The target is a PepSY domain-containing protein from the Rhizobium/Agrobacterium group.

Target sequence: MFKTALAGALTLAALSSLALSSPALADDDNAACTKEPKAKWMTTEAISAKAVAAGYKDVKKVKVEGTCYEVYAKTAKNERAEVVMNPMTGDVVKVETSE

Starting minibinder sequence: NYYYYFNYYNYHYFNKYYHQVMASGLLSKSERFVLRRFRRKVRLAQQEAEAAAGGEADEAAWTEHLLKALDEEELRETAEALLAFRRAVRRLRQ

Co-folded model of the target and the binder:
């Protein structure tokens, strides 16, 4: 199964008149959490517990995002949250919320 | 096929209008949340593809990394948010 569900909306952007030269600079939105290999990272169960201790709830899943864990959870106000955490320390590095 | 079409048109178009649309008030909070995640995942995919290539990577290569970074639920949410994004661009250009 291919993750191509974006095709319908995206093909309508055939206005490739966007001939903007360039781009894309170094990614300032992505945190760098650790240089340690993934074999040394705490388990997803352990990072989930750290997220709960930090005040988040309803942990839905934990994903690897670059050198970080990304914990999908809710804030105390039931807002969707994506909590970026250092996989070696459990520190919260960045939080994105739906609010 | 969809991969190539998505890469070449959607990224440049998205990047061009991203900040204007996100500031416009035309999108819901949920749509903005999804688009912030999408932009973050695209940038990470570009970085990972460039690291693997030892330099600049083509869009097919970073699209492969992007598709690994987004699960089916996230892709569905993103497709809907990108439709809203395009509608917002059309309104801003009127």
């Amino acid at each position: 199964m291919f993750k191509t569900a974006l095709a319908g909306a995206l093909t309508l952007a055939a206005l490739s008149s966007l001939a903007l030269s360039s781009p894309a600079l170094a990614d300032d939105d992505n945190a760098a959490c650790t240089k340690e290999p993934k074999a040394k990272w705490m388990t997803t169960e352990a990072i989930s517990a750290k997220a709960v201790a930090a005040g988040y709830k309803d942990v839905k899943k934990v994903k690897v995002e670059g050198t970080c864990y990304e914990v999908y959870a809710k804030t105390a106000k039931n807002e969707r949250a994506e909590v970026v955490m250092n996989p070696m320390t459990g520190d919260v590095v960045k939080v994105e919320t739906s609010e | 096929n969809y991969y190539y079409y998505f890469n070449y048109y959607n990224y440049h178009y998205f990047n061009k209008y991203y900040h204007q649309v996100m500031a416009s008030g035309l999108l819901s909070k949920s749509e903005r949340f999804v688009l912030r995640r999408f932009r973050r995942k695209v940038r990470l995919a570009q970085q990972e593809a460039e690291a693997a290539a030892g330099g600049e990577a083509d869009e097919a290569a970073w699209t492969e990394h992007l598709l690994k970074a987004l699960d089916e639920e996230e892709l569905r949410e993103t497709a809907e948010a990108l439709l809203a994004f395009r509608r917002a661009v059309r309104r801003l250009r009127q």

All structures and binding outcomes described here are computed predictions, not measurements.

How does the starting binder respond to the substitution Asn7Phe?

Prediction: The candidate scores about level with the start, which remains the working design. Binder position 7 lies in a loop, where neither the amide nor the aromatic ring keeps a lasting contact with the target.

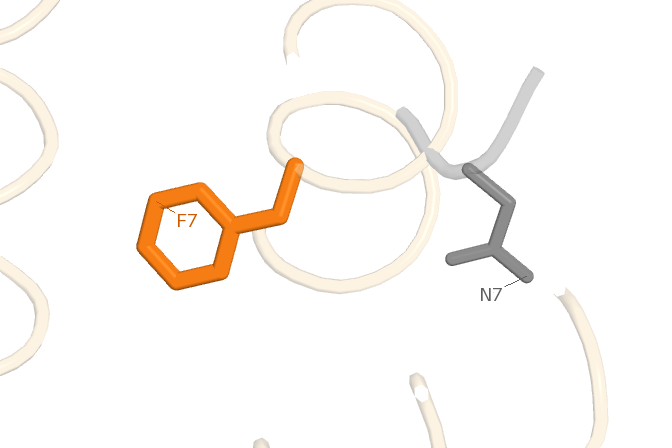
Asn7Phe, with the old side chain gray and the new one orange; target residues, blue in close-ups, are too distant to appear here. Only one of the repeated predictions is pictured each time, with dashes for its possible hydrogen bonds; the description keeps to bonds found in a majority of the models.

What happens with Tyr2Trp and Tyr5Glu in helix 1, plus Leu44Gln in helix 3?

Prediction: This candidate scores far below the working design and is dropped. Binder Leu44 rests against target Glu65 and Gly66, whereas glutamine only grazes target Asn30 and Gly66. Neither new helix 1 residue engages the target. Lost packing may contribute, but the substitutions cannot be judged separately.

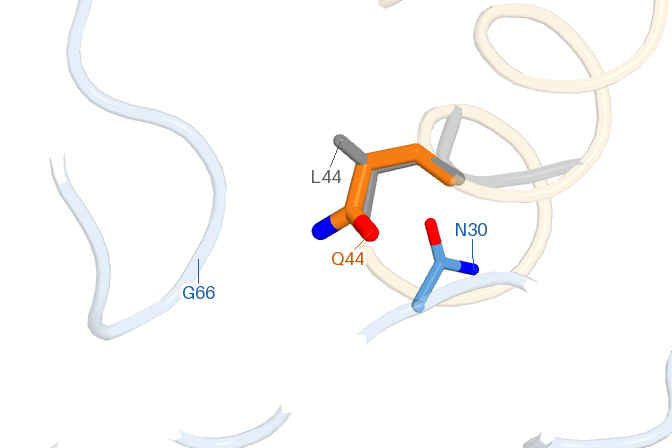
Leu44Gln beside target Asn30 and Gly66.

What is the effect of Ser30Asp in helix 3?

Prediction: It scores above the working design and is carried forward. Serine only brushes target Arg80, and aspartate brushes Arg80 and Ser98 in a shifted pose. A negative charge near that arginine plausibly helps, although no steady salt bridge appears at this stage.

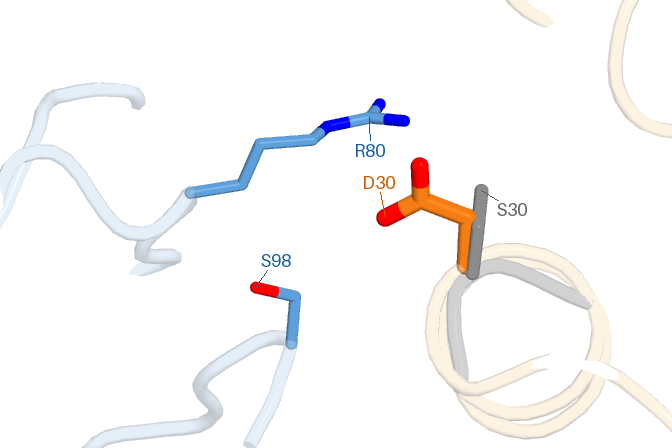
Ser30Asp beside target Arg80 and Ser98.

How do Arg39Gln and Leu44Phe in helix 3 fare alongside Glu74Phe in helix 5?

Prediction: Together they score below the working design and are set aside. Binder position 39 loses its salt bridge to target Asp28, and position 44 moves from target Glu65 and Gly66 to Asn30. Binder Phe74 still lies against target Tyr72, but cannot reproduce glutamate's hydrogen bond to it or the salt bridge to target Lys63. The lost charge pairs are a likely cost.

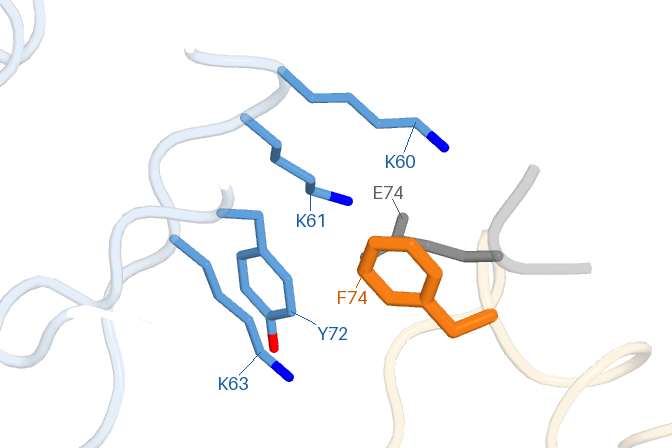
Glu74Phe with target Lys60, Lys61, Lys63 and Tyr72.

What follows from Arg39Leu and Arg40Leu, neighbours in helix 3?

Prediction: The pair scores far below the working design and is discarded. Binder Arg39 pairs with target Asp28, and binder Arg40 with target Glu65, Glu70 and Glu82. The candidate cannot be placed reliably, so its contacts are unknown, but leucine has no charge to offer this acidic patch.

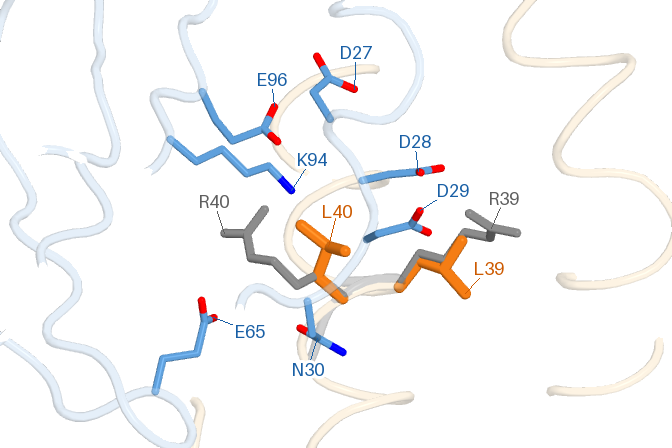
Arg39Leu and Arg40Leu overlaid on the earlier pose, near target Asp28, Asp29, Asn30 and Glu65.

Where does a candidate land with Leu44Arg and Gln47Phe in helix 3 and Lys68Asp in helix 4?

Prediction: It scores above the working design and replaces it. Binder Arg44 trades leucine's packing for hydrogen bonds to target Asn30 and the Asp29 backbone. Binder Phe47 settles against that same Asn30, which glutamine only skimmed, while position 68 stays off the target. In the shifted pose, binder Arg43 gains a salt bridge to target Asp27, and binder Arg40 loses its bridge to target Glu65. Closer engagement of this acidic target loop may explain the gain, though no substitution can claim it alone.

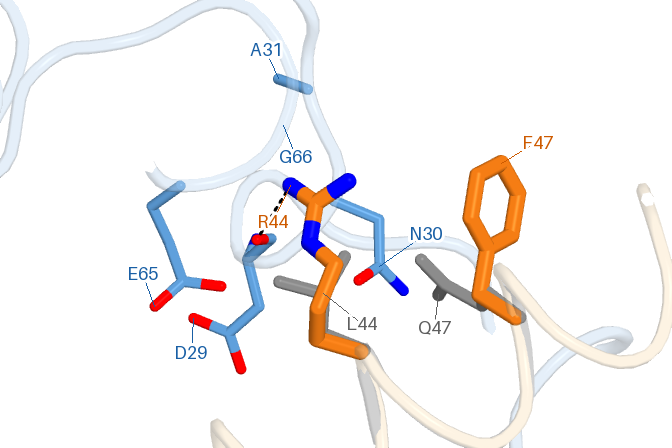
Leu44Arg and Gln47Phe with target Asp29, Asn30, Ala31, Glu65 and Gly66.

What do Asp30Asn and Arg40Glu do in helix 3?

Prediction: The result scores far below the working design, so neither is kept. Binder Asp30 by now forms a salt bridge with target Arg80, which asparagine reduces to a hydrogen bond. Binder position 40 gives up its bridge to target Glu82 and puts a negative charge near target Asp29, Glu82 and Glu96. Repulsion there probably contributes.

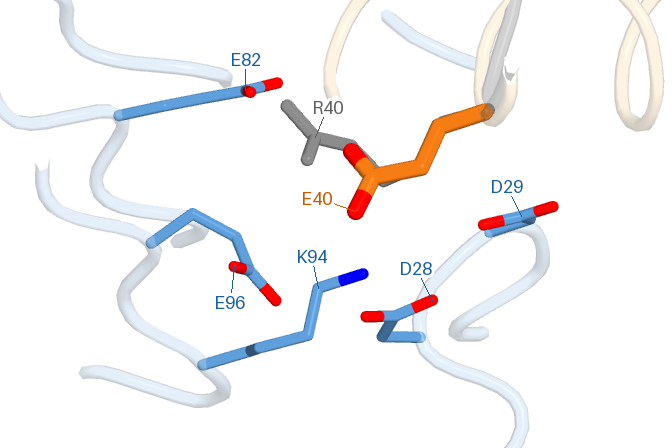
Arg40Glu among target Asp28, Asp29, Glu82, Lys94 and Glu96.

How does the loop substitution Asn7Phe behave in the present working design?

Prediction: It scores about the same and is not adopted. Asparagine makes only glancing contact with target Ala9, and phenylalanine finds no steady partner, so little seems to be at stake.

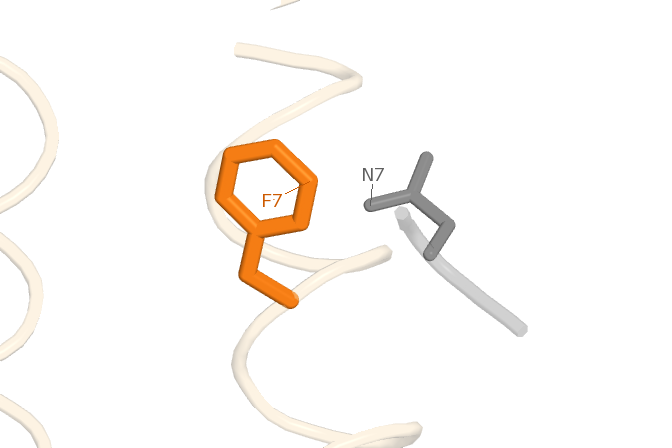
Asn7Phe, with no target residue near enough to draw.

What comes of Thr78Met and Ala79Arg in helix 5?

Prediction: This candidate scores above the working design and takes its place. Neither position holds a target contact before or after, so direct contacts do not explain the gain. The pose does shift: binder Phe33 gains packing with target Ala81 and Glu96, and binder Arg37 with target Tyr72, while binder Asp71 loses its salt bridge to target Lys63. The pair may act indirectly, through how the helices sit.

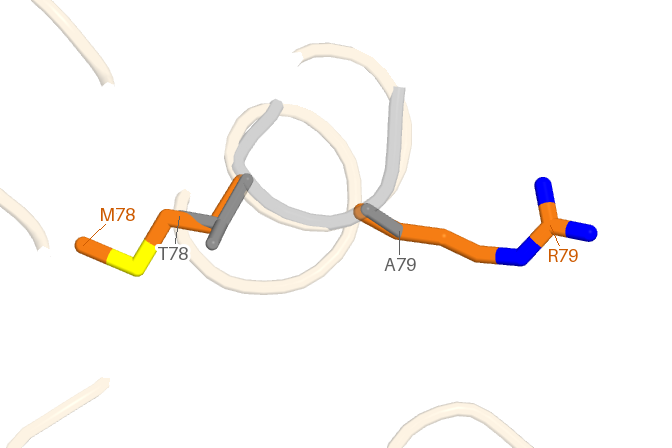
Thr78Met and Ala79Arg, with no target residue in range.

How does Gln20Tyr in helix 2 compare?

Prediction: It scores roughly even with the working design, which stands. Neither side chain engages the target, so the added ring apparently has nothing to work with.

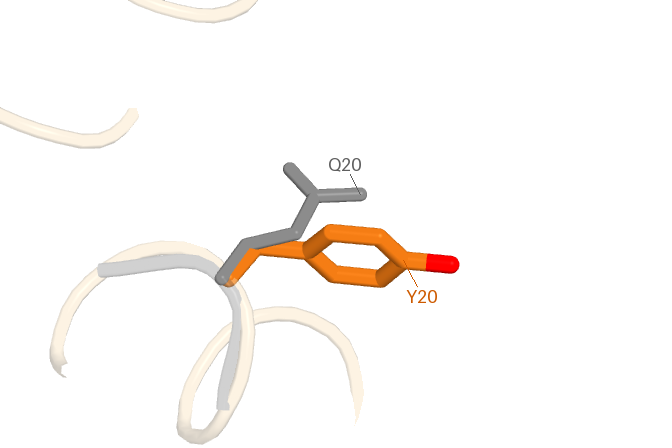
Gln20Tyr, with no target residue close by.

What results from Asp30Gln and Arg40Gln in helix 3, with Ala69Ile in helix 4?

Prediction: The combination scores far below the working design and is dropped. Binder Gln40 hydrogen-bonds to target Glu96 but lacks arginine's salt bridges to target Glu70 and Glu82. Binder position 30 still grazes target Arg80, and binder position 69 keeps its backbone hydrogen bond to target Lys63. A neutral polar group seems a poor stand-in for the charge at 40, although the other substitutions may share the blame.

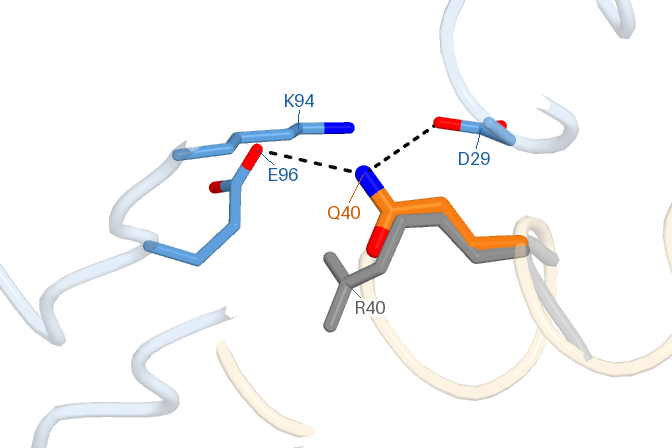
Arg40Gln with target Asp29, Lys94 and Glu96.

What if Phe47His in helix 3 is combined with Glu77Val in helix 5?

Prediction: The candidate scores far below the working design and is not retained. Histidine hardly reaches target Asn30, against which phenylalanine sits closely. Valine, short and uncharged, gives up the salt bridge between binder Glu77 and target Arg80. Either loss could matter.

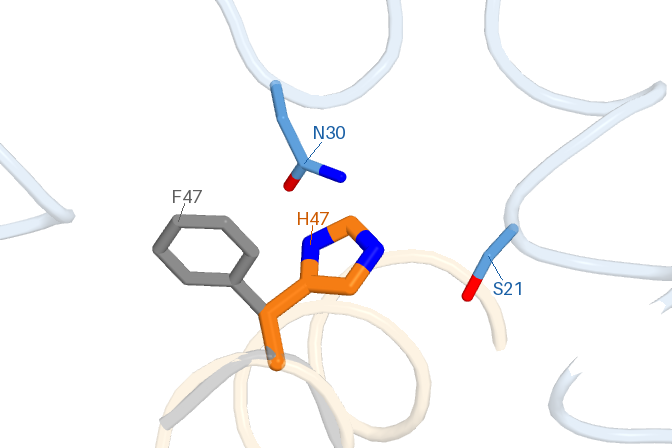
Phe47His near target Ser21 and Asn30.

How does the binder take Asp30Phe in helix 3 and Glu74Met in helix 5?

Prediction: It scores far below the working design, and both are rejected. No dependable binding arrangement emerges. Binder Glu74 normally pairs with target Lys63 and hydrogen-bonds to target Tyr72, roles that methionine is ill suited to fill, while phenylalanine removes an acid near target Arg80. These basic sites presumably prefer carboxylates to hydrophobic groups.

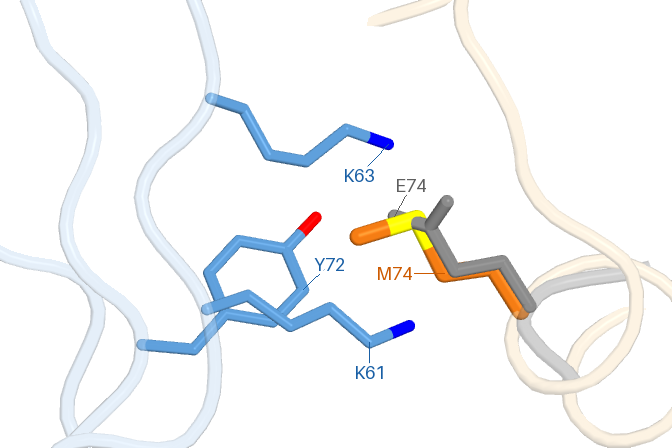
Glu74Met overlaid on the earlier pose, with target Lys61, Lys63 and Tyr72.

What does Ala23Gln in helix 2 bring?

Prediction: It scores on a par with the working design and is left out. The pose moves, but the longer side chain, like alanine, makes no lasting target contact.

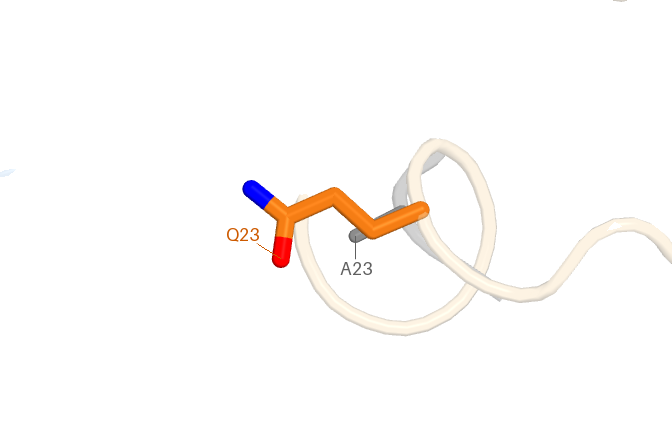
Ala23Gln, with no target residue near enough to show.

What is the outcome of reversing a helix 5 charge with Arg76Glu?

Prediction: The candidate scores about level, leaving the working design unchanged. Neither residue holds on to the target. In the shifted pose, binder Arg36 and Arg40 lose salt bridges to target Glu96 and Glu70, respectively, so not every lost contact shows in the outcome.

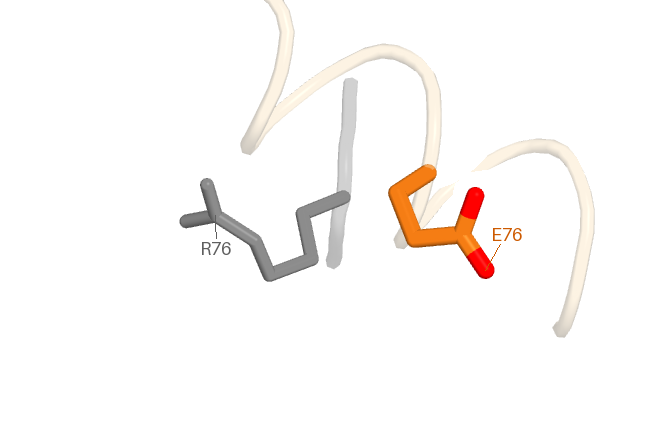
Arg76Glu, with no target residue in view.

How do Arg37Tyr in helix 3, Asp71Ser in a loop and Glu74Gln in helix 5 perform together?

Prediction: They score far below the working design and go no further. Each removes a charge used in a salt bridge: binder Arg37 with target Glu82, binder Asp71 with target Lys61, and binder Glu74 with target Lys63. The candidate's placement is too uncertain to reveal new contacts, but lost charge matching is a reasonable explanation.

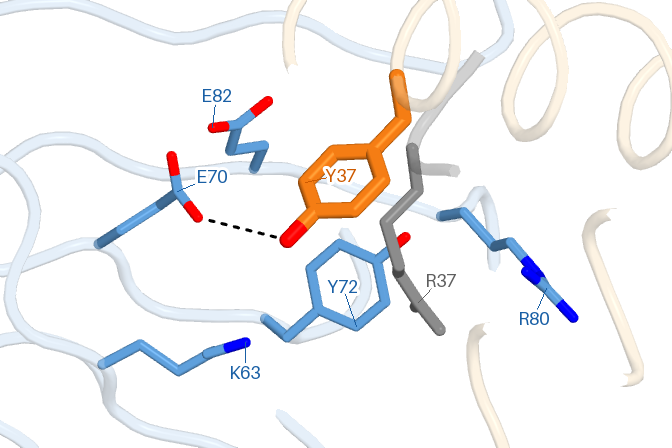
Arg37Tyr with target Lys63, Glu70, Tyr72, Arg80 and Glu82.

Where do Lys41Tyr in helix 3 and Glu77Tyr in helix 5 leave the binder?

Prediction: This candidate scores far below the working design and is discarded. Binder Lys41 bridges to target Glu65 and Glu70, and binder Glu77 to target Arg80. Neutral tyrosines cannot form those ion pairs, which may be why no reliable complex is predicted.

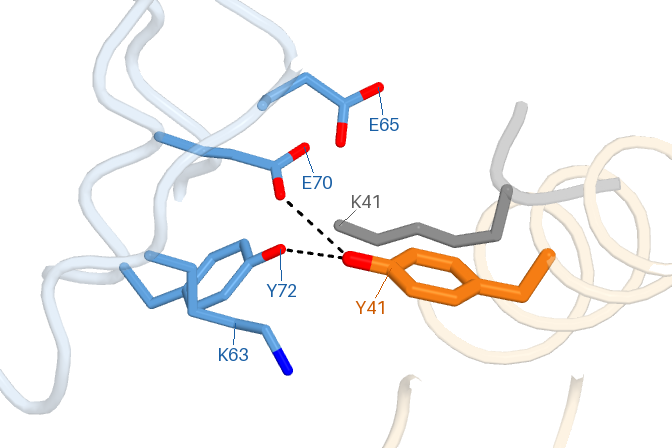
Lys41Tyr with target Lys63, Glu65, Glu70 and Tyr72.

The best design overall carries Ser30Asp, Leu44Arg, Gln47Phe, Lys68Asp, Thr78Met and Ala79Arg. It scores far above the start, and its interface is predicted with confidence.

Final sequence: NYYYYFNYYNYHYFNKYYHQVMASGLLSKDERFVLRRFRRKVRRAQFEAEAAAGGEADEAAWTEHLLDALDEEELREMREALLAFRRAVRRLRQ

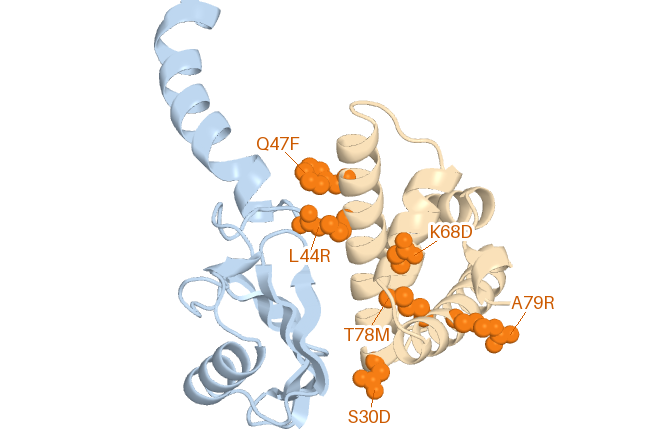
The final complex, with the target pale blue, the binder pale orange and side chains that differ from the start as orange spheres.

The predictions favor a binder that matches the target's charges patch by patch. Helix 3 supplies positive side chains: Lys29, Arg36, Arg37, Arg40, Lys41, Arg43 and Arg44 face the target's Asp29, Glu65, Glu70, Glu82, Glu96 and Glu99. The binder's acidic Asp71, Glu73, Glu74 and Glu77 answer target Lys61, Lys63 and Arg80. Aspartate at binder position 30, near that arginine, is the only gain traced to a single substitution.

Aromatic rings fit where they have a surface to lie on: binder Phe33 across target residues 80 to 82 and 96 to 98, and binder Phe47 against target Asn30. The predictions disfavor neutralizing or reversing paired charges, most consistently at binder Arg40 and Glu74, though that evidence comes from combined substitutions. The changes tried at binder positions 7, 20, 23 and 76, away from the interface, make little difference to predicted binding.